Q: A histidine on a strand, surrounded by other histidines and acidic residues, marks this site on a DUF4625 domain-containing protein from Weeksellaceae.

The target sequence is: MKNSILKYTFISIVSLFITTSCSDDDSTLDTTKPEINLISPKDDAHIHLGDVINIEAILKDNVELGSVKVDIHYAGDGHQHRNANVNWEYSKEESIPSGQKEYAFTHKVQVPTEGITDGHYHLGLYLIDKAGNQSQTFIEIDVVDHGHEH

The starting 69-residue minibinder is: SDEGLSEEERMERRRERQRPIKERFLARAADDEELAALIRRGLAEGSVDTAFFERVYWGYRRYLEREAQ

A model of the two together, with the target as the first chain:
């Protein structure tokens, strides 16, 4: 009776060993970057003061997504006009719900109605998975004031 | 305005916008050899890739921060 129990215990240990040997699990060796498919807005999108930018992206990782950061900043020389508008900056980081390998990311950004420099901005997504691998994508957007473009 | 232009025309307009910016950054930051080399490459190749210009832009912002100290 006890010998039969020991045999099954040994078999269970061997089965556990087999499952661990199948753990060519790359969690410690995972160097695969996550993927960002930015759907909206498009590169060279025209954005007016006061608009709401609807950011849409499909995020993918081979193991587990971690967090995503939305960043918008002026793409000019950094010069500020003396008594006028400021270069707009936006930054927001969000955690992705645990256990996700694919996530439909949506995010709304309110563009100020006044007081910001019009012109070309970079809009970027920075994605990091749970293993610390990072990916980034950037587009240029054109923030325009009251219908004039140059 | 880039509306209604072909992709080639839009990229040329972007190149025209970025050229004077890159030139101004280079003139200011010429003593930062790594940054200056990056900017010179962008001017020589006519690169308008947003990720590339992002590196130029942030490199220049960091240069300005160091200079202001």
């Amino acid at each position: 009776m006890k010998n039969s129990i020991l045999k099954y215990t040994f078999i269970s240990i061997v089965s556990l060993f087999i499952t661990t040997s199948c753990s060519d699990d790359d969690s410690t060796l995972d160097t695969t970057k996550p993927e960002i498919n930015l759907i909206s807005p498009k590169d060279d999108a025209h954005i007016h003061l006061g608009d709401v930018i609807n950011i849409e992206a499909i995020l993918k990782d081979n193991v587990e997504l971690g967090s995503v950061k939305v960043d918008i900043h002026y793409a000019g020389d950094g010069h500020q006009h003396r008594n006028a508008n400021v270069n707009w900056e936006y930054s927001k980081e969000e955690s992705i719900p645990s256990g996700q390998k694919e996530y439909a990311f949506t995010h709304k950004v309110q563009v100020p109605t006044e007081g910001i420099t019009d012109g070309h901005y970079h809009l970027g997504l920075y994605l990091i998975d749970k293993a610390g691998n990072q990916s980034q994508t950037f587009i240029e957007i054109d923030v325009v004031d009251h219908g004039h473009e140059h | 305005s880039d509306e209604g232009l072909s992709e080639e025309e839009r990229m040329e307009r972007r190149r025209e916008r970025q050229r004077p910016i890159k030139e101004r950054f280079l003139a200011r930051a010429a003593d930062d050899e790594e940054l200056a080399a990056l900017i010179r490459r962008g001017l020589a190749e006519g690169s308008v890739d947003t990720a590339f210009f992002e590196r130029v832009y942030w490199g220049y912002r960091r240069y300005l921060e160091r200079e202001a100290q």

How do they meet?

A: Structures and effects alike come from a model's assessment of the interface, with nothing measured in a lab. That histidine is the target's H122. The binder's helix 3 lies against it and the target's H73 and F138, while arginines on helix 1 form salt bridges with the target's D43, D44, D77 and E140.

Q: What happens with F25Y in the binder's helix 1, plus T50P and Y57W in helix 3?

A: Together they are predicted to boost binding greatly, and all are kept. F25 only grazes the target's D77, whereas Y25, with its added hydroxyl, hydrogen-bonds to the G76 backbone. P50 retains contact with the target's F138 and I139 but leaves H122. W57 still covers the target's H73, Y74 and A75, moving its backbone hydrogen bond from Y74 to G76. The binder's Q18 also gains a hydrogen bond to E140. No single mutation can take the credit.

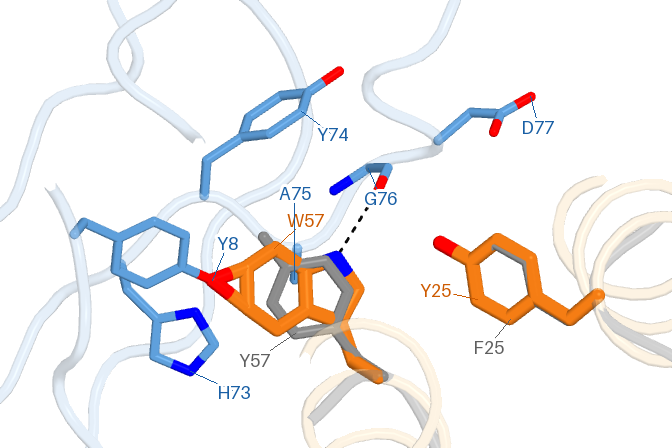
Y57W and F25Y near the target's H73 to D77, with the old binder overlaid on the new pose, old side chains gray, new ones orange and target residues blue. Only one of the repeated predictions is pictured each time, with dashes for its possible hydrogen bonds; a bond that most other predictions lack is treated as absent in the text.

Q: And I21V, in helix 1?

A: It ranks far lower than the best design so far. The smaller valine sits against the target's G76 and D77, where isoleucine only brushes D77. However, the binder shifts, and its W58 loses both packing and a hydrogen bond with the target's H73, which may outweigh the new contacts.

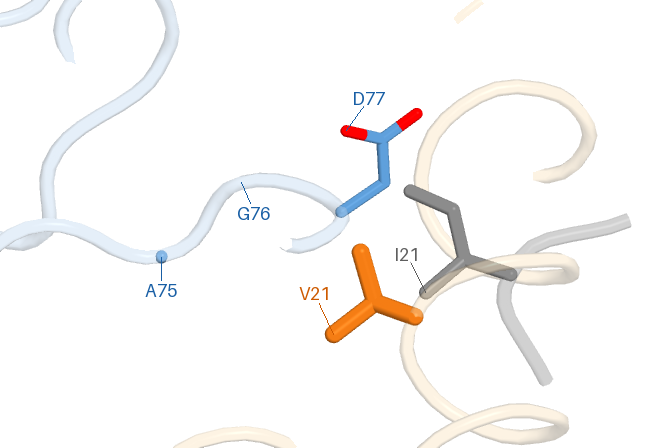
I21V beside the target's A75, G76 and D77.

Q: What about R17L in helix 1 with P50K in helix 3?

A: This is a large predicted loss, and the model cannot place the binder reliably. Leucine cannot reproduce R17's salt bridge to the target's E140, and lysine brings a charge to where proline meets the hydrophobic F138 and I139. Either could be responsible.

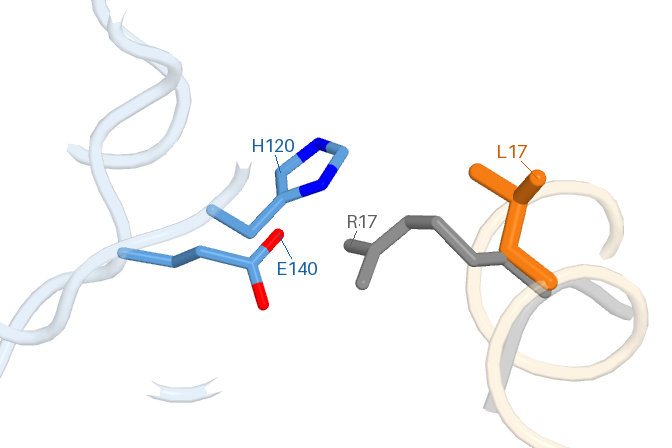
R17L overlaid on the earlier pose, near the target's H120 and E140.

Q: How does E65A, in helix 3, fare?

A: It is expected to reduce affinity sharply. Neither side chain has a lasting contact with the target, yet the binder moves: its E54 stops packing against the target's H73, and its W57 leaves Y74 and A75. The effect appears indirect.

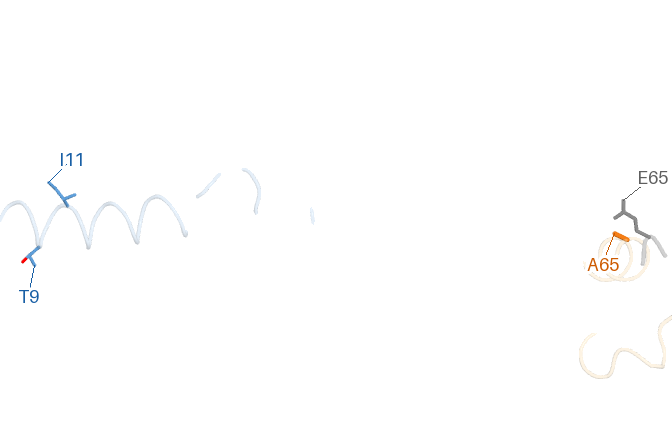
E65A with the target's T9 and I11.

Q: And Y60W, on the same helix?

A: The mutant is much less likely to bind, by the model, which finds no dependable arrangement. Y60 makes no consistent target contact, so no lost interaction explains this. The bulkier ring may disturb the binder's own packing.

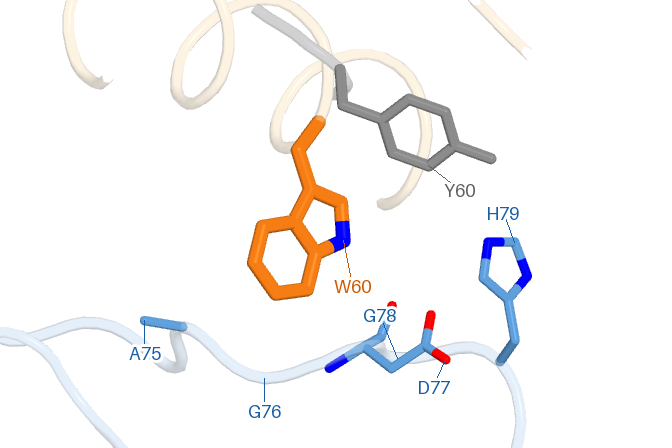
Y60W overlaid on the earlier pose, near the target's A75 to H79.

Q: What comes of Q18Y in helix 1 with Y60M in helix 3?

A: The pair ranks far lower. Y18 preserves glutamine's hydrogen bond to the target's E140 and adds packing on A75, while M60, like Y60, stays out of regular contact. In the shifted pose, the binder's E54 gains a hydrogen bond to the target's Y126 but loses one to H122, along with its packing on H73. That trade may be costly, though either mutation could cause it.

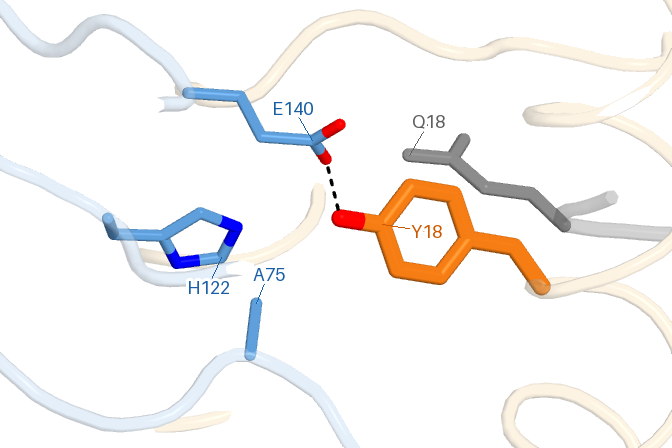
Q18Y among the target's A75, H122 and E140.

Q: Suppose E8A and I21V are combined with P50I?

A: Binding is predicted to diminish greatly, and the complex becomes uncertain. E8, in helix 1, has no stable target contact to lose, and P50 rests on the target's F138 and I139. Since I21V is a large predicted loss by itself, this says little about the other mutations.

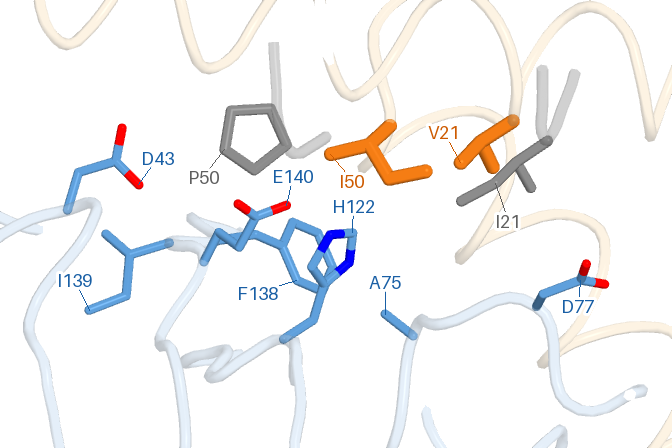
P50I and I21V overlaid on the earlier pose, with the target's A75, D77, H122 and F138 to E140.

Q: What about F53Y and Y60F, both in helix 3?

A: A large predicted loss follows, with no trustworthy placement. F53 nestles against the target's A75 and H122, where an added hydroxyl might lack room or a partner. But Y60 loses its own hydroxyl at the same time, so the cause stays open.

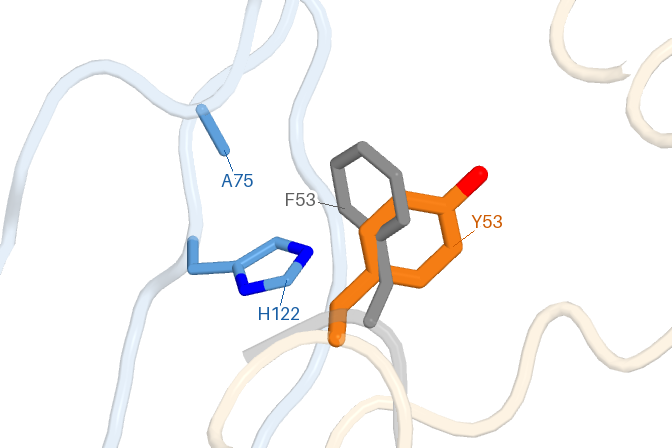
F53Y overlaid on the earlier pose, beside the target's A75 and H122.

Q: And R10K with R17K, in helix 1?

A: These are expected to reduce affinity greatly, and the model settles on no clear pose. R10 pairs with the target's D44, while R17 pairs with E140 and lies against H120. Lysine keeps the charge, so at least one position may need arginine's longer reach or its flat, hydrogen-bonding tip.

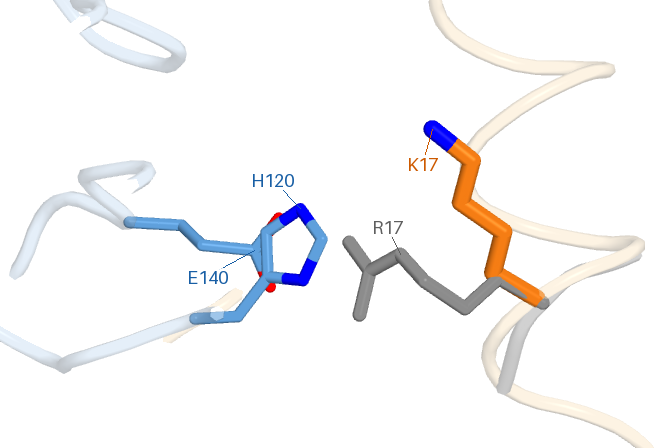
R17K overlaid on the earlier pose, near the target's H120 and E140.

Q: How does Q18Y do with P50I?

A: It is a predicted gain, and this mutant becomes the best design so far. Y18 keeps the hydrogen bond to the target's E140, and now also packs against H122 and hydrogen-bonds to it. I50 extends proline's contacts with F138 and I139 to H122 and E140. The binder shifts, its R61 gaining a salt bridge to the target's E89, while its W57 leaves A75 and its W58 loses the hydrogen bond to H73.

Closer coverage of H122 plausibly helps, though neither mutation is isolated. Both appear in earlier low-ranking mutants, which shows how a combination can obscure what its parts offer.

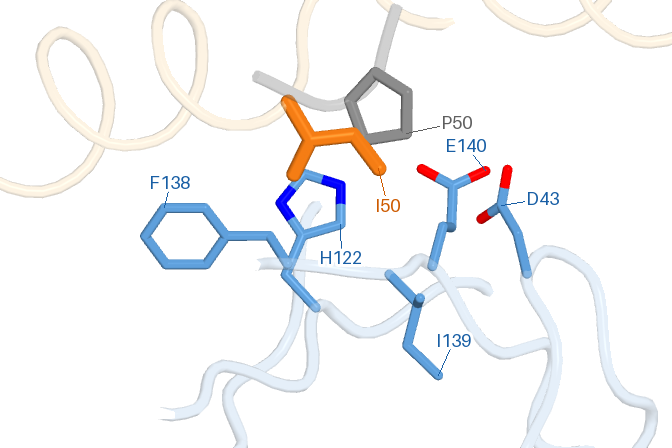
P50I among the target's D43, H122, F138, I139 and E140.

Q: What does I50M do?

A: It ranks lower. Methionine touches the same target residues as isoleucine, H122 and F138 to E140, but the pose moves and the binder's E3 loses a contact with the target's H46. The stiffer, branched isoleucine may seat the helix more precisely.

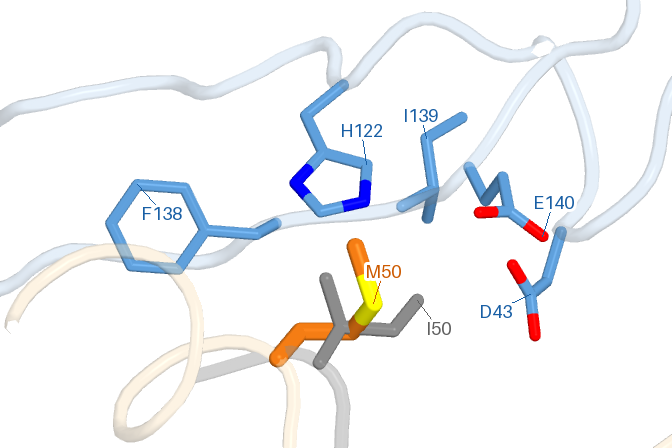
I50M among the target's D43, H122, F138, I139 and E140.

Q: And R17Q with W57I?

A: By the model, this mutant is far less likely to bind, and its position is unresolved. Glutamine lacks the charge for R17's salt bridge to the target's E140. Isoleucine offers neither W57's broad ring against H73 nor a side-chain hydrogen bond to the Y74 backbone. Both helices change, so the blame cannot be divided.

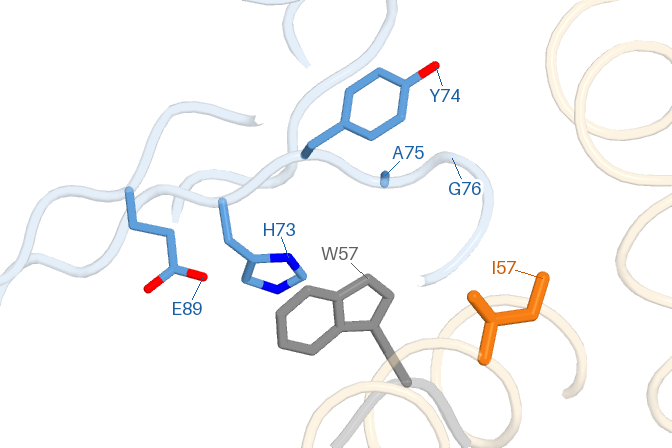
W57I overlaid on the earlier pose, near the target's H73 to G76 and E89.

Q: What about E54N and R62Q, in helix 3?

A: They are predicted to diminish binding severely, leaving no credible pose. E54 hydrogen-bonds to the target's H73 and H122 and packs against F138, and the shorter, neutral asparagine may fail to span those histidines. R62 has no persistent target contact, making E54N the likelier cause, though an unproven one.

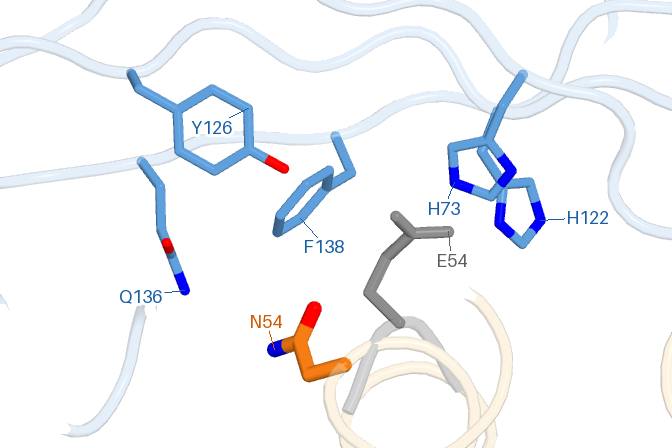
E54N overlaid on the earlier pose, among the target's H73, H122, Y126, Q136 and F138.

Q: How about R14F in helix 1 with A68K in helix 3?

A: The pair ranks far lower, and the model is unsure where the binder goes. R14 forms salt bridges with the target's D43, D44 and E140, an acidic cluster poorly suited to a nonpolar ring. A68 has no regular contact with the target.

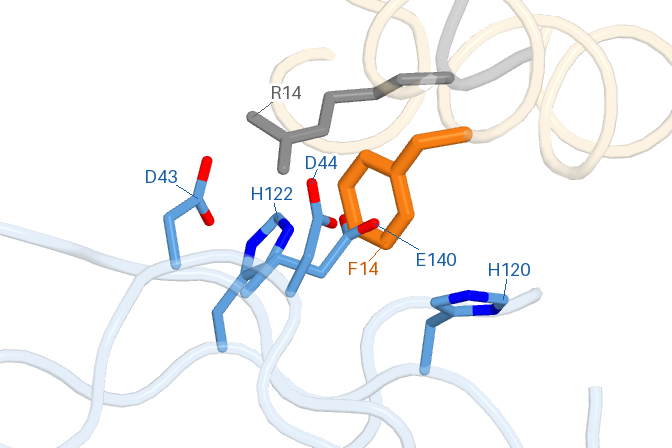
R14F overlaid on the earlier pose, near the target's D43, D44, H120, H122 and E140.

Q: And L64N, in helix 3?

A: That is a large predicted loss. Neither residue holds on to the target, but the binder shifts, loosening its E3 from the target's H46 and its E54 packing from H73. Asparagine is polar and favors helices less than leucine does, so it may unsettle the binder's fold.

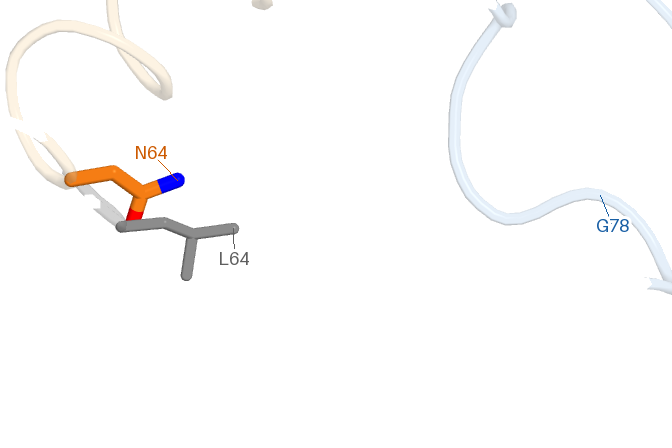
L64N with the target's G78.

Q: What does R14Q do?

A: It is expected to reduce affinity drastically, with no reliable complex emerging. Glutamine can hydrogen-bond but cannot form arginine's salt bridges to the target's D43, D44 and E140. As the only change, it shows that the prediction depends on R14, probably through its charge and reach.

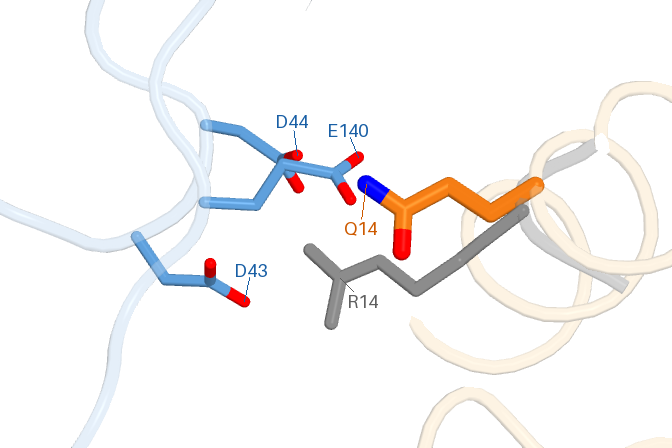
R14Q overlaid on the earlier pose, facing the target's D43, D44 and E140.

Q: And R14H with Q69T, at the binder's tail?

A: The model makes binding much less likely and leaves the placement in doubt. Histidine is shorter than arginine and mostly neutral, so it probably cannot satisfy the same acidic cluster. Q69 has no sustained target contact, and the result fits the other substitutions of R14.

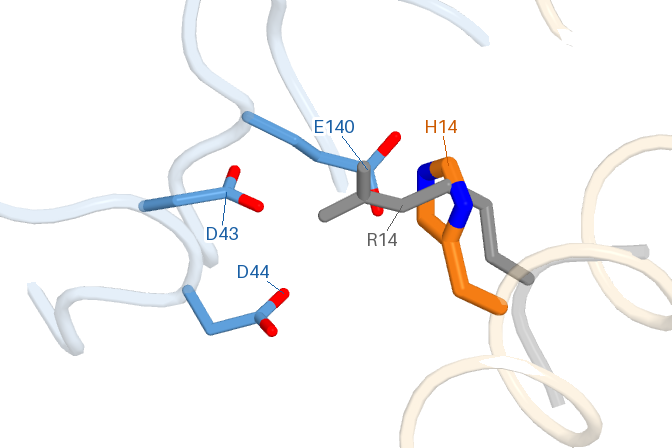
R14H overlaid on the earlier pose, facing the target's D43, D44 and E140.

Q: What about K22Y, in helix 1?

A: It is expected to enhance affinity, and it joins the best design so far. Neither lysine nor tyrosine makes a lasting contact with the target, so the interface contacts do not explain the gain.

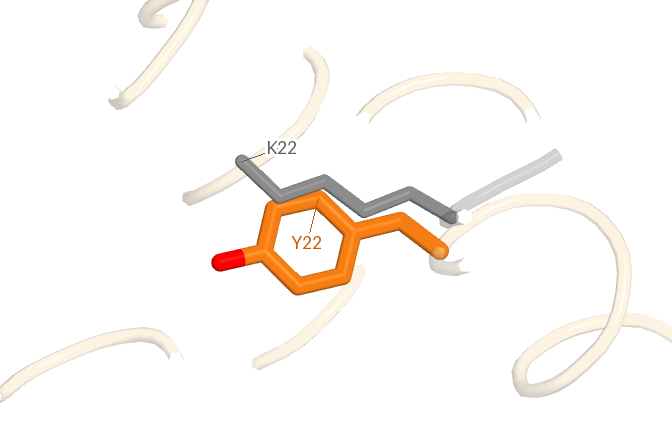
K22Y, with no target residue close enough to be drawn.

Q: And Y18F in helix 1, with E54F and R61N in helix 3?

A: This mutant ranks far lower and adopts a different pose. The mutations remove the groups behind Y18's hydrogen bonds to the target's H122 and E140, E54's to H73 and H122, and R61's salt bridge to E89. Instead, F54 lies on another patch including the target's V68, Y126 and I128, N61 hydrogen-bonds to Q136, and F18 merely skims A131 and G132. Those polar groups may collectively set the binder's orientation.

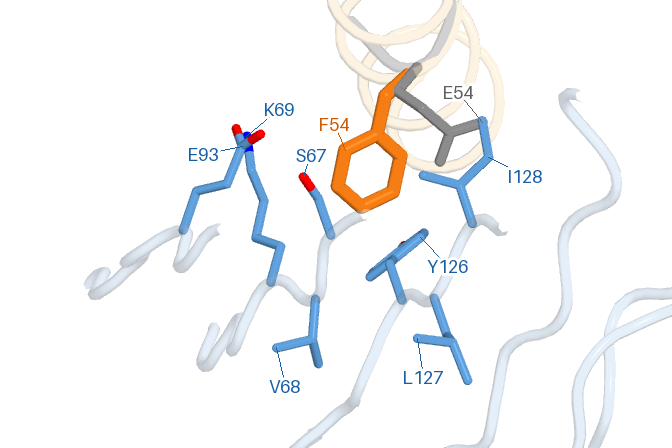
E54F near the target's S67 to K69, E93 and Y126 to I128, with the old binder overlaid on the new pose.

Q: Which design comes out best overall?

A: The one carrying Q18Y, K22Y, F25Y, T50I and Y57W. It ranks far higher than the start, and its interface is confidently predicted.

Its sequence is: SDEGLSEEERMERRRERYRPIYERYLARAADDEELAALIRRGLAEGSVDIAFFERVWWGYRRYLEREAQ

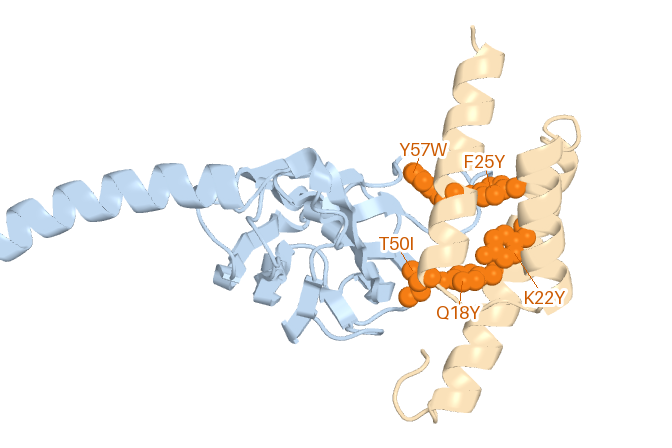
The final complex, with the target pale blue, the binder pale orange and side chains that differ from the start as orange spheres.

Q: So what does this target want from a binder?

A: The predictions favor arginines along helix 1, facing the target's acidic residues. The clearest case is the binder's R14, against D43, D44 and E140. R10 and R17 support it, though they change only in combinations, and R24 pairs with D77.

Around the target's H122, they favor rings and hydrogen-bonding groups: the binder's Y18 linking it to E140, E54 linking it to H73, and F53 packed alongside. Binder position 50 prefers branched, hydrophobic isoleucine to methionine against the target's F138 and I139. Further along helix 3, W57 covers the target's H73, W58 meets D71 and Y126, and R61 pairs with E89.

The predictions argue against neutralizing R14, shortening I21 or stripping the polar groups that reach the histidines. They also advise care with the binder's Y60, L64 and E65, where single mutations bring large predicted losses although none has a stable contact with the target.